# Mutating a nanobody against a DUF6968 family protein

The target is a DUF6968 family protein from *Brevibacterium aurantiacum*.

Target sequence: MFTHIFYSHFHGASVRVSMDRPQQQHDGDYYCTVNIQCAKAEVDTSMNAYGVDPFQAIEAAVTIARAQMKHMDPELIVS

Starting nanobody, numbered sequentially along the chain: QVQLVESGGGLVQPGRSLRLSCAASGYKFKNADMAWYRQAPGKQRELVASILKKRMIVYADSVKGRFTISRDNGKNTVYLQMNSLKPEDTAVYYCNVPLMDYWGQGTQVTVSS

Structure prediction before any mutation:
């Protein structure tokens, strides 16, 4: 599991973003679970990013995690 | 100039289905990332589903198995098929390009008896 913590100026609070390692579904595809937590904003959401192999699932998870960081702090620079 | 227009919202009873559409202009959806977010009154905007490159898809745990995201590149449109709707799905639904500040106006979905 990977965890990144940053301060959101928009919410005035720390945000925790976590990503689990890829896991395989019974159909052969892979997924990574991404969590976003910010107690002050009452955010605790979980999402699964899917791909045809573990690297693609990671790519999907990273893409959405970075978008979530931008939404939790619009002034944050993400590329 | 990018414009995103959501449609397909409405008032439905629990257990019913709706299909939302997001049509884009000034931006090509082919191989592009697209997301659906929703915001209930007094709540933060939350991710519902995202369609990324071919075969990469993301779903929030709360909608997994009930909602399906898809796209039609010929129509430059992304869809959200919402089945087995629940009162907690009531929200304004927005389409967005992840990592970009492109948002539509939103479409209201209300699930109530």

All structures here were predicted, and every binding outcome was computed from them rather than measured.

## 1. Met56 and Pro98

The first mutant had asparagine in place of Met56 in CDR2 and methionine in place of Pro98 in CDR3. Met56 had rested against the target's Gln56, Glu59 and Ala60, while Pro98 grazed its Ala67. Predicted affinity fell far below that of the parent, the best design so far. The nanobody could not be placed reliably, and either mutation could have been responsible.

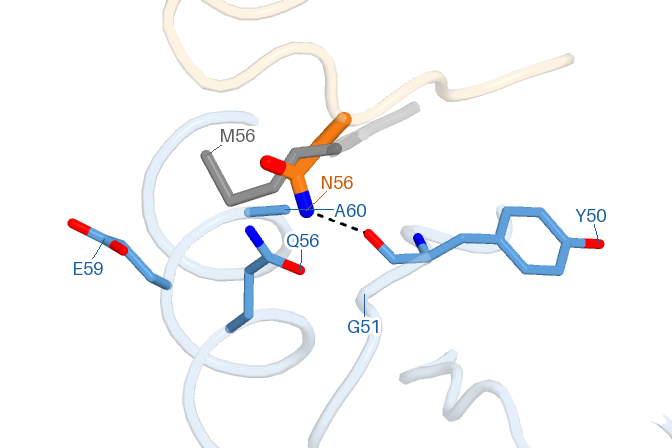
Asparagine in place of Met56 near the target's Gln56, Glu59 and Ala60, with the old side chain gray, the new one orange and target residues blue. In every panel, a dashed line is a polar contact in that particular model; a bond that most other predictions lack is treated as absent in the text.

## 2. Ser50 and Arg55

Next came leucine in place of Ser50 and tryptophan in place of Arg55, both in CDR2. Ser50 had brushed the target's Ile64, and Arg55 had made a salt bridge to its Asp29 and touched its Val52. The predicted verdict was severe impairment. No dependable complex emerged, perhaps because one of the bulkier side chains did not fit.

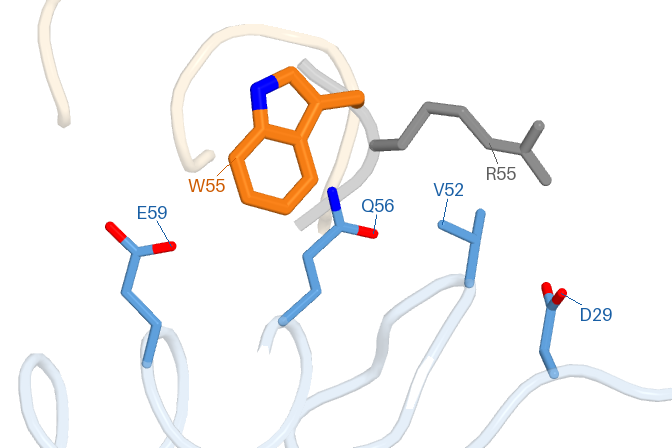
Tryptophan in place of Arg55, with the target's Asp29 and Val52.

## 3. Arg55 and Tyr59

This mutant put lysine in place of Arg55, the partner of target Asp29, and leucine in place of Tyr59. That CDR2 tyrosine had made a backbone hydrogen bond to the target's Asn48 and leaned on its Tyr50. The modelled interaction was preserved.

Leu59 kept those contacts, and the nanobody's Ile57 also settled against target Tyr50. Lys55 found no lasting partner, suggesting that the salt bridge was dispensable.

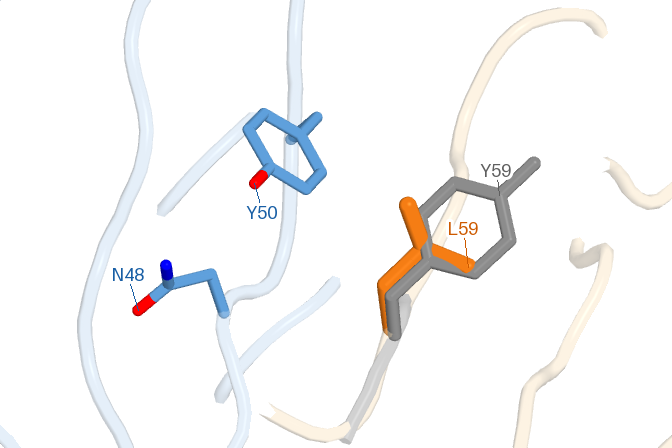
Leucine in place of Tyr59, with the target's Asn48 and Tyr50.

## 4. Tyr59

With glutamine in place of Tyr59, the ring lying against target Tyr50 gave way to a polar chain. Predicted affinity was neither gained nor lost. The backbone bond to target Asn48 survived, and although Gln59 did not lean on target Tyr50, the nanobody's Ile57 did. Its Arg55 also slipped off target Val52. Position 59 seemed to contribute mainly through its backbone.

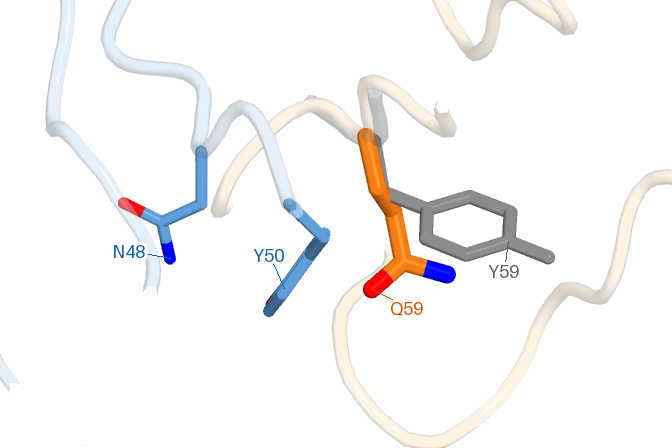
Glutamine in place of Tyr59, beside the target's Asn48 and Tyr50.

## 5. Leu52 and Val58

CDR2 received phenylalanine in place of Leu52, which touched the target's Ala60 and Thr63, and proline in place of Val58, which sat on its Met47, Ala49 and Ile64. The pair was highly unfavorable for predicted binding, and no trustworthy pose remained. The ring may have been too large, or proline may have distorted the stretch of backbone that paired with the target's strand.

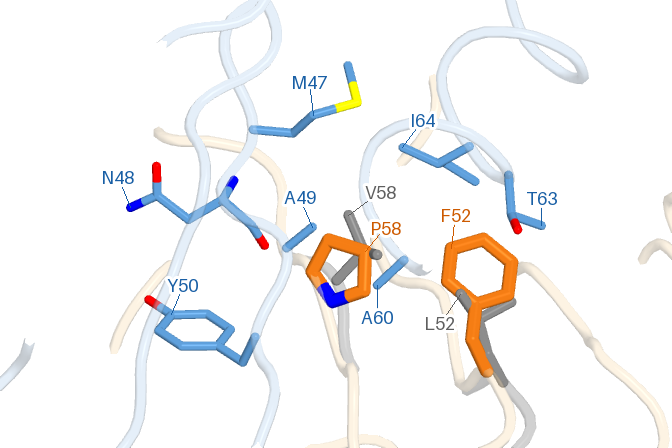
Proline in place of Val58 and phenylalanine in place of Leu52, overlaid on the parent's pose near the target's Met47, Ala49, Ala60, Thr63 and Ile64.

## 6. Met34 and Ile57

This mutant carried valine in place of Met34, a CDR1 residue with no regular target contact, and leucine in place of Ile57, whose backbone hydrogen-bonded to target Tyr50. Predicted affinity improved, and it became the parent.

Neither position gained a contact. Elsewhere, the nanobody's Lys54 formed a salt bridge with target Glu59, and its Leu99 left target Arg66. The benefit may have come from a subtle repositioning of the loops.

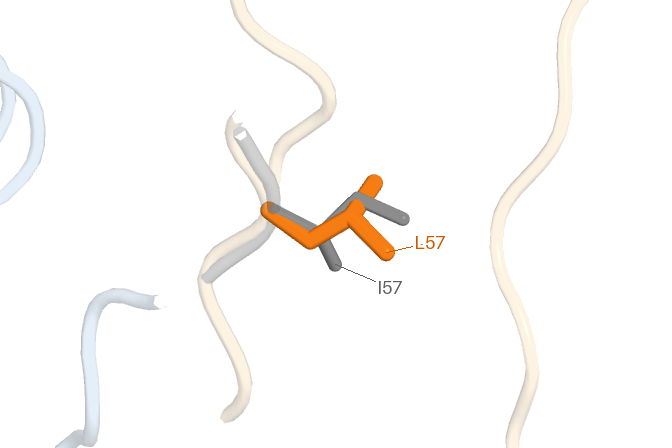
Leucine in place of Ile57, with no target residue close enough to be drawn.

## 7. Leu57 and Pro98

Here glycine went in place of Leu57, backbone-bonded to target Tyr50, and glutamate in place of Pro98, at the edge of target Ala67. The prediction was much poorer binding, with no convincing placement. Glycine could have loosened the paired backbone, or glutamate could have brought an unpartnered charge to a nonpolar surface.

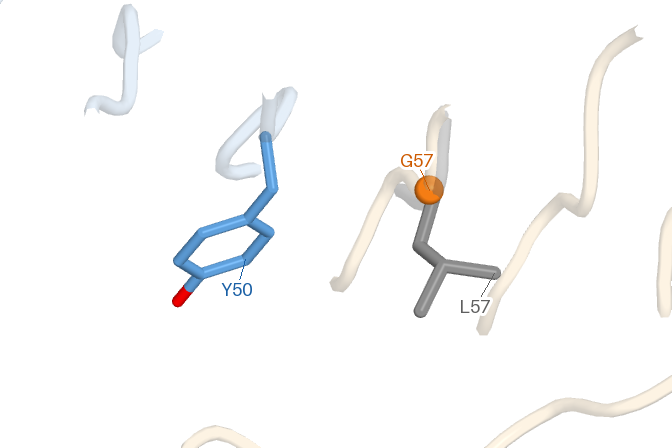
Glycine in place of Leu57, next to the target's Tyr50.

## 8. Pro98

A single mutation put isoleucine in place of Pro98, which had only skimmed target Ala67. The modelled interaction was strengthened, and Ile98 was carried forward.

It lightly touched both Ile64 and Ala67 on the target's helix. A branched hydrophobic side chain plausibly suited this patch, though such faint contacts may not be the whole explanation. Methionine and glutamate had been tried here only alongside other mutations.

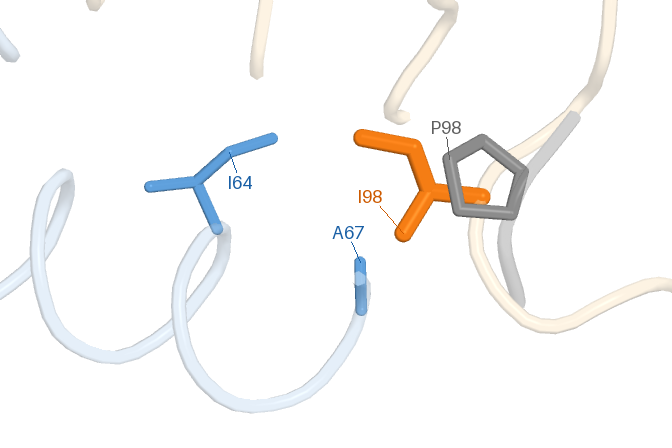
Isoleucine in place of Pro98, with the target's Ile64 and Ala67.

## 9. Lys53

This mutant had methionine in place of Lys53, a CDR2 residue that by now made only glancing contact with target Glu59. Some predicted affinity was lost. Met53 had no persistent target contact. Lysine may have offered a useful attraction to the acidic glutamate even without a firm salt bridge.

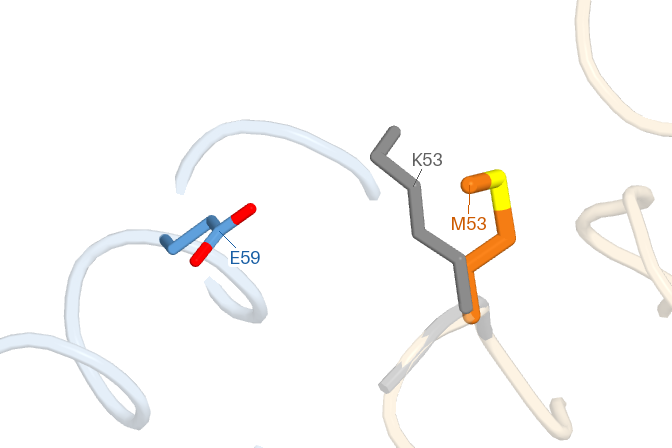
Methionine in place of Lys53, near the target's Glu59.

## 10. Ser50 and Tyr59

The mutations were asparagine in place of Ser50, close to target Ile64, and phenylalanine in place of Tyr59, beside target Asn48 and Tyr50. They were strongly unfavorable for predicted binding, leaving the pose uncertain. Since position 59 had accepted more drastic substitutions, suspicion fell on Asn50, which may have crowded the interface.

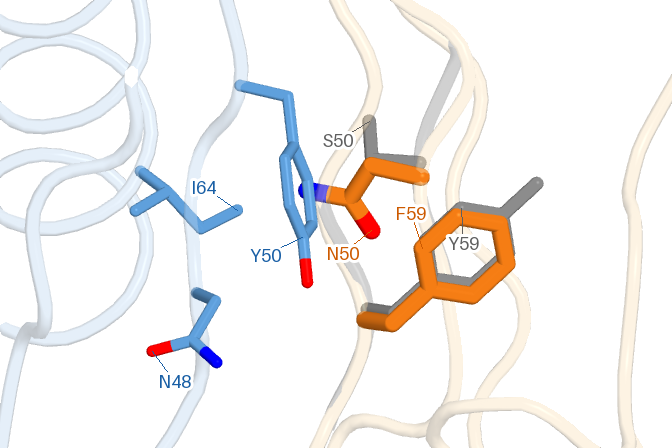
Phenylalanine in place of Tyr59 and asparagine in place of Ser50, with the target's Asn48, Tyr50 and Ile64.

## 11. Tyr59

Leucine in place of Tyr59 was now tried alone, again removing the ring that met target Tyr50. Predicted affinity showed no real departure from the parent. Leu59 retained the backbone bond to target Asn48 and the contact with target Tyr50, so an aromatic ring appeared unnecessary.

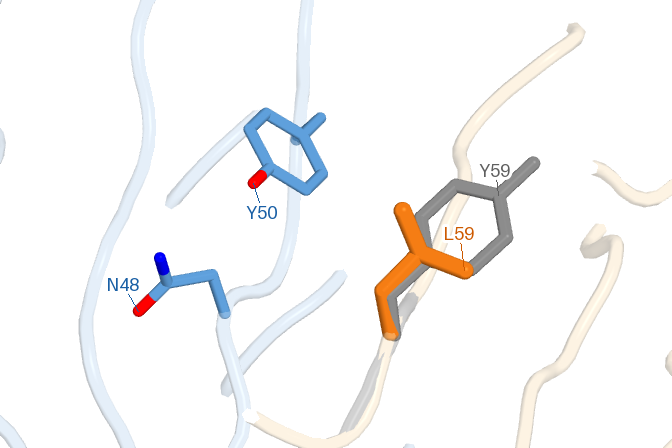
Leucine in place of Tyr59, alongside the target's Asn48 and Tyr50.

## 12. Lys53 and Val58

This mutant combined arginine in place of Lys53, near target Glu59, with isoleucine in place of Val58, on target Met47, Ala49 and Ile64. The computed verdict for binding was impairment.

Yet Arg53 made a salt bridge to target Glu59, and Ile58 kept the valine's partners, so the contacts did not explain the decline. Isoleucine may have been too large for a snug site.

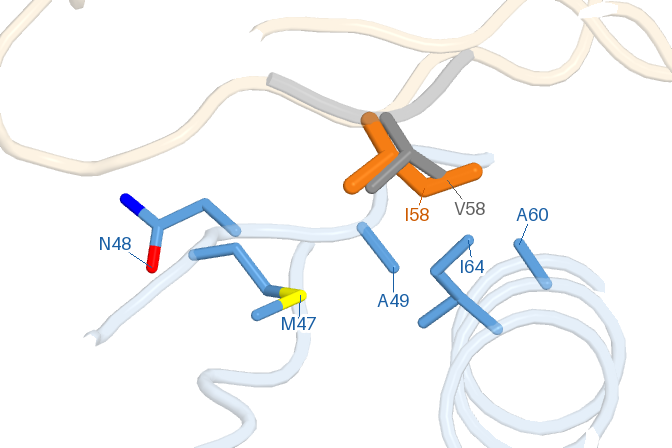
Isoleucine in place of Val58, among the target's Met47, Ala49 and Ile64.

## 13. Ser50 and Met56

Asparagine in place of Ser50, by target Ile64, was paired with leucine in place of Met56, against target Gln56, Glu59 and Ala60. The modelled interaction was greatly weakened, and no credible complex was found. Every mutant that enlarged Ser50 had now ended this way, hinting at limited room, although each carried a second mutation.

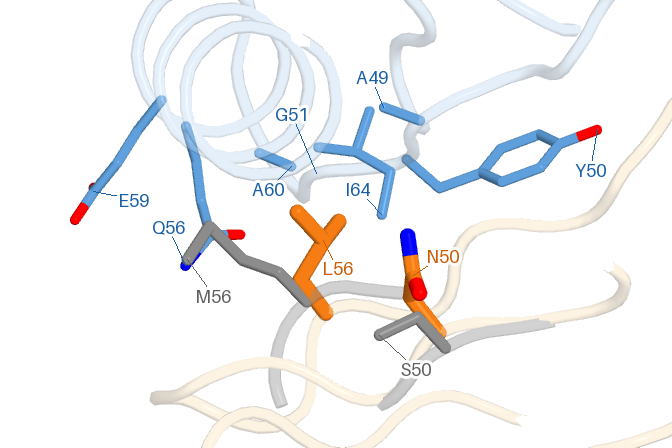
Leucine in place of Met56 and asparagine in place of Ser50, overlaid on the parent's pose with the target's Gln56, Glu59, Ala60 and Ile64.

## 14. Lys30 and Arg55

Next were serine in place of Lys30 in CDR1 and glycine in place of Arg55. Neither old residue held a consistent target contact in this parent. Predicted affinity was gained, and both mutations were kept.

The new residues made no lasting contact either, leaving the gain unexplained at the interface. Less positive charge or an easier turn in CDR2 might have helped.

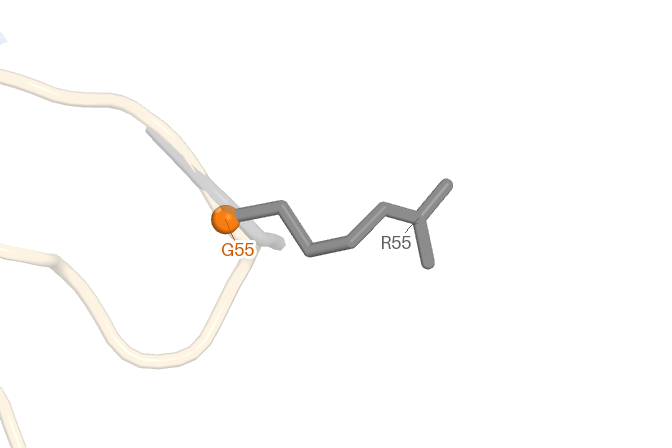
Glycine in place of Arg55, with no target residue near enough to be drawn.

## 15. Leu52 and Met56

This mutant had alanine in place of Leu52 and glycine in place of Met56, side chains that together covered the target's Gln56, Glu59, Ala60 and Thr63. The combination was unfavorable for predicted binding.

Ala52 lost touch, and Gly56 only skimmed target Tyr50, Gln56 and Ala60. The nanobody's Asp33 and Val58 met target Thr63 and Ala60 respectively, and its Lys54 made a backbone hydrogen bond to target Gln56, while its Arg45 left target His71. The rearrangement apparently could not replace the lost hydrophobic cover.

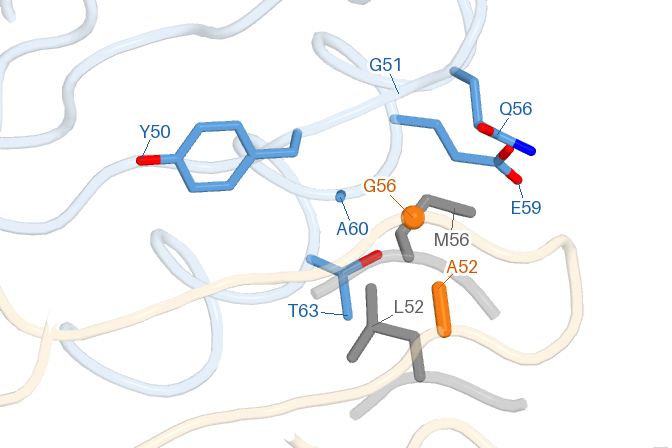
Glycine in place of Met56 and alanine in place of Leu52, with the target's Gln56, Glu59, Ala60 and Thr63.

## 16. Lys54 and Met56

Aspartate went in place of Lys54, which was salt-bridged to target Glu59, and alanine in place of Met56, which lay along the same helix. Predicted affinity stayed level with the parent.

Ala56 touched only target Gln56. Asp54 sat near the like charge of target Glu59, but nestled against target Gln56 and hydrogen-bonded to it through backbone and side chain. Those bonds may have offset the losses.

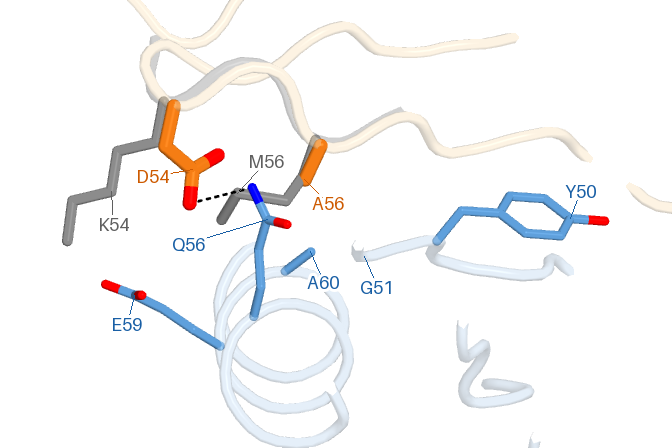
Alanine in place of Met56 and aspartate in place of Lys54, near the target's Gln56, Glu59 and Ala60.

## 17. Leu57 and Tyr59

This mutant put lysine in place of Leu57 and glycine in place of Tyr59, residues backbone-bonded to target Tyr50 and Asn48 respectively. The forecast for binding was essentially no change.

The backbone bonds persisted. Gly59 gave up the side-chain contact with target Tyr50, while the nanobody's Leu47 reached target Gln68. Such pairing relies on main-chain atoms, which probably explained the tolerance.

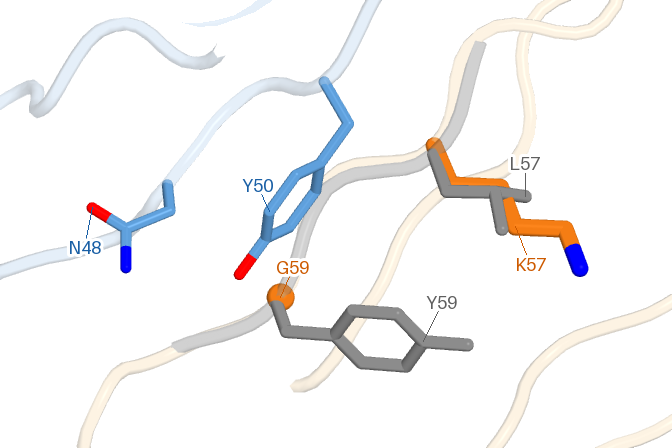
Glycine in place of Tyr59 and lysine in place of Leu57, with the target's Asn48 and Tyr50.

## 18. Lys54 and Leu57

Leucine in place of Lys54, the partner of target Glu59, came with arginine in place of Leu57, paired with target Tyr50. The modelled interaction was weakened.

Arg57 kept the backbone bond, but Leu54 merely brushed target Glu59. The missing salt bridge was the likelier cause, since leucine, unlike aspartate, offered no hydrogen bonds in exchange.

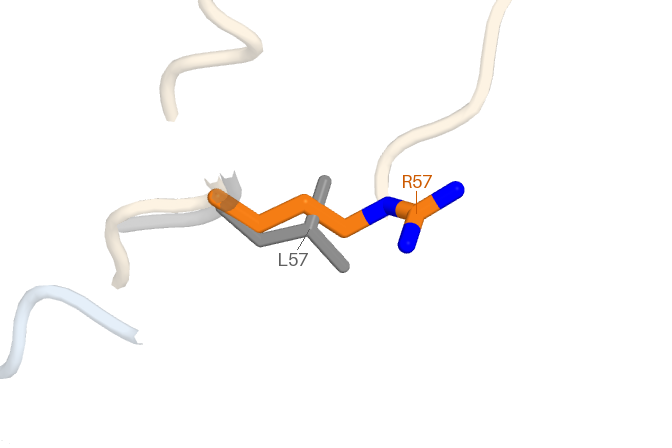
Arginine in place of Leu57, with no target residue within drawing range.

## 19. Asp33 and Leu99

This mutant had histidine in place of Asp33 in CDR1 and phenylalanine in place of Leu99 in CDR3. Asp33 had just reached target Thr63, and Leu99 lay on target Ala67 and Val78. Predicted affinity was gained, and both mutations stayed.

His33 sat more fully against target Thr63, while Phe99 added target Arg66 to the leucine's partners. The rings probably covered more of the helix, though their separate contributions were unknown.

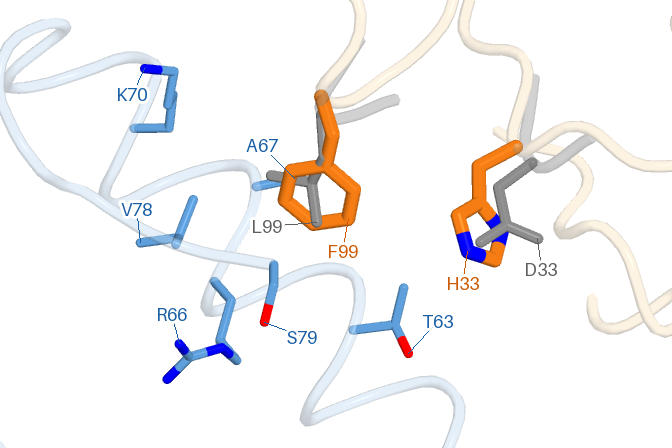
Phenylalanine in place of Leu99 and histidine in place of Asp33, with the target's Thr63, Arg66, Ala67 and Val78.

## The best design

Mutant 19 was the best overall, with a confidently modelled interface and far better predicted binding than the start. It carried Ser30, His33, Val34, Gly55, Leu57, Ile98 and Phe99.

Final sequence: QVQLVESGGGLVQPGRSLRLSCAASGYKFSNAHVAWYRQAPGKQRELVASILKKGMLVYADSVKGRFTISRDNGKNTVYLQMNSLKPEDTAVYYCNVIFMDYWGQGTQVTVSS

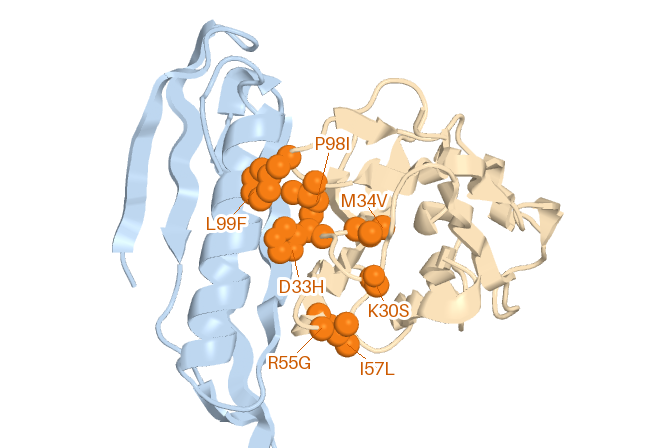
The final complex, with the target pale blue, the nanobody pale orange and side chains that differ from the start as orange spheres.

## What this target wants

The predictions favor a binder that pairs with the target's strand and covers the neighboring helix. The backbones of nanobody residues 57, 59 and 61 bonded to target Tyr50, Asn48 and Ser46, and the side chain at 59 could vary widely. In the framework, Leu47 lay on target Met47 and Ile64, Tyr37 hydrogen-bonded to target Gln68, and Tyr37 and Arg45 met target His71.

Along the helix, the models favor mostly hydrophobic cover: the nanobody's Leu52, Met56 and Val58 around target Ala60, Thr63 and Ile64, its Ile98 by target Ala67, and rings at its positions 33 and 99. Near target Glu59 they favor lysine at nanobody positions 53 and 54, although aspartate at 54 was tolerated together with alanine at 56.

The predictions argue against methionine at nanobody position 53. On the weaker evidence of paired mutations, they also discourage enlarging Ser50, replacing Val58, stripping Leu52 and Met56 together, or putting leucine at 54.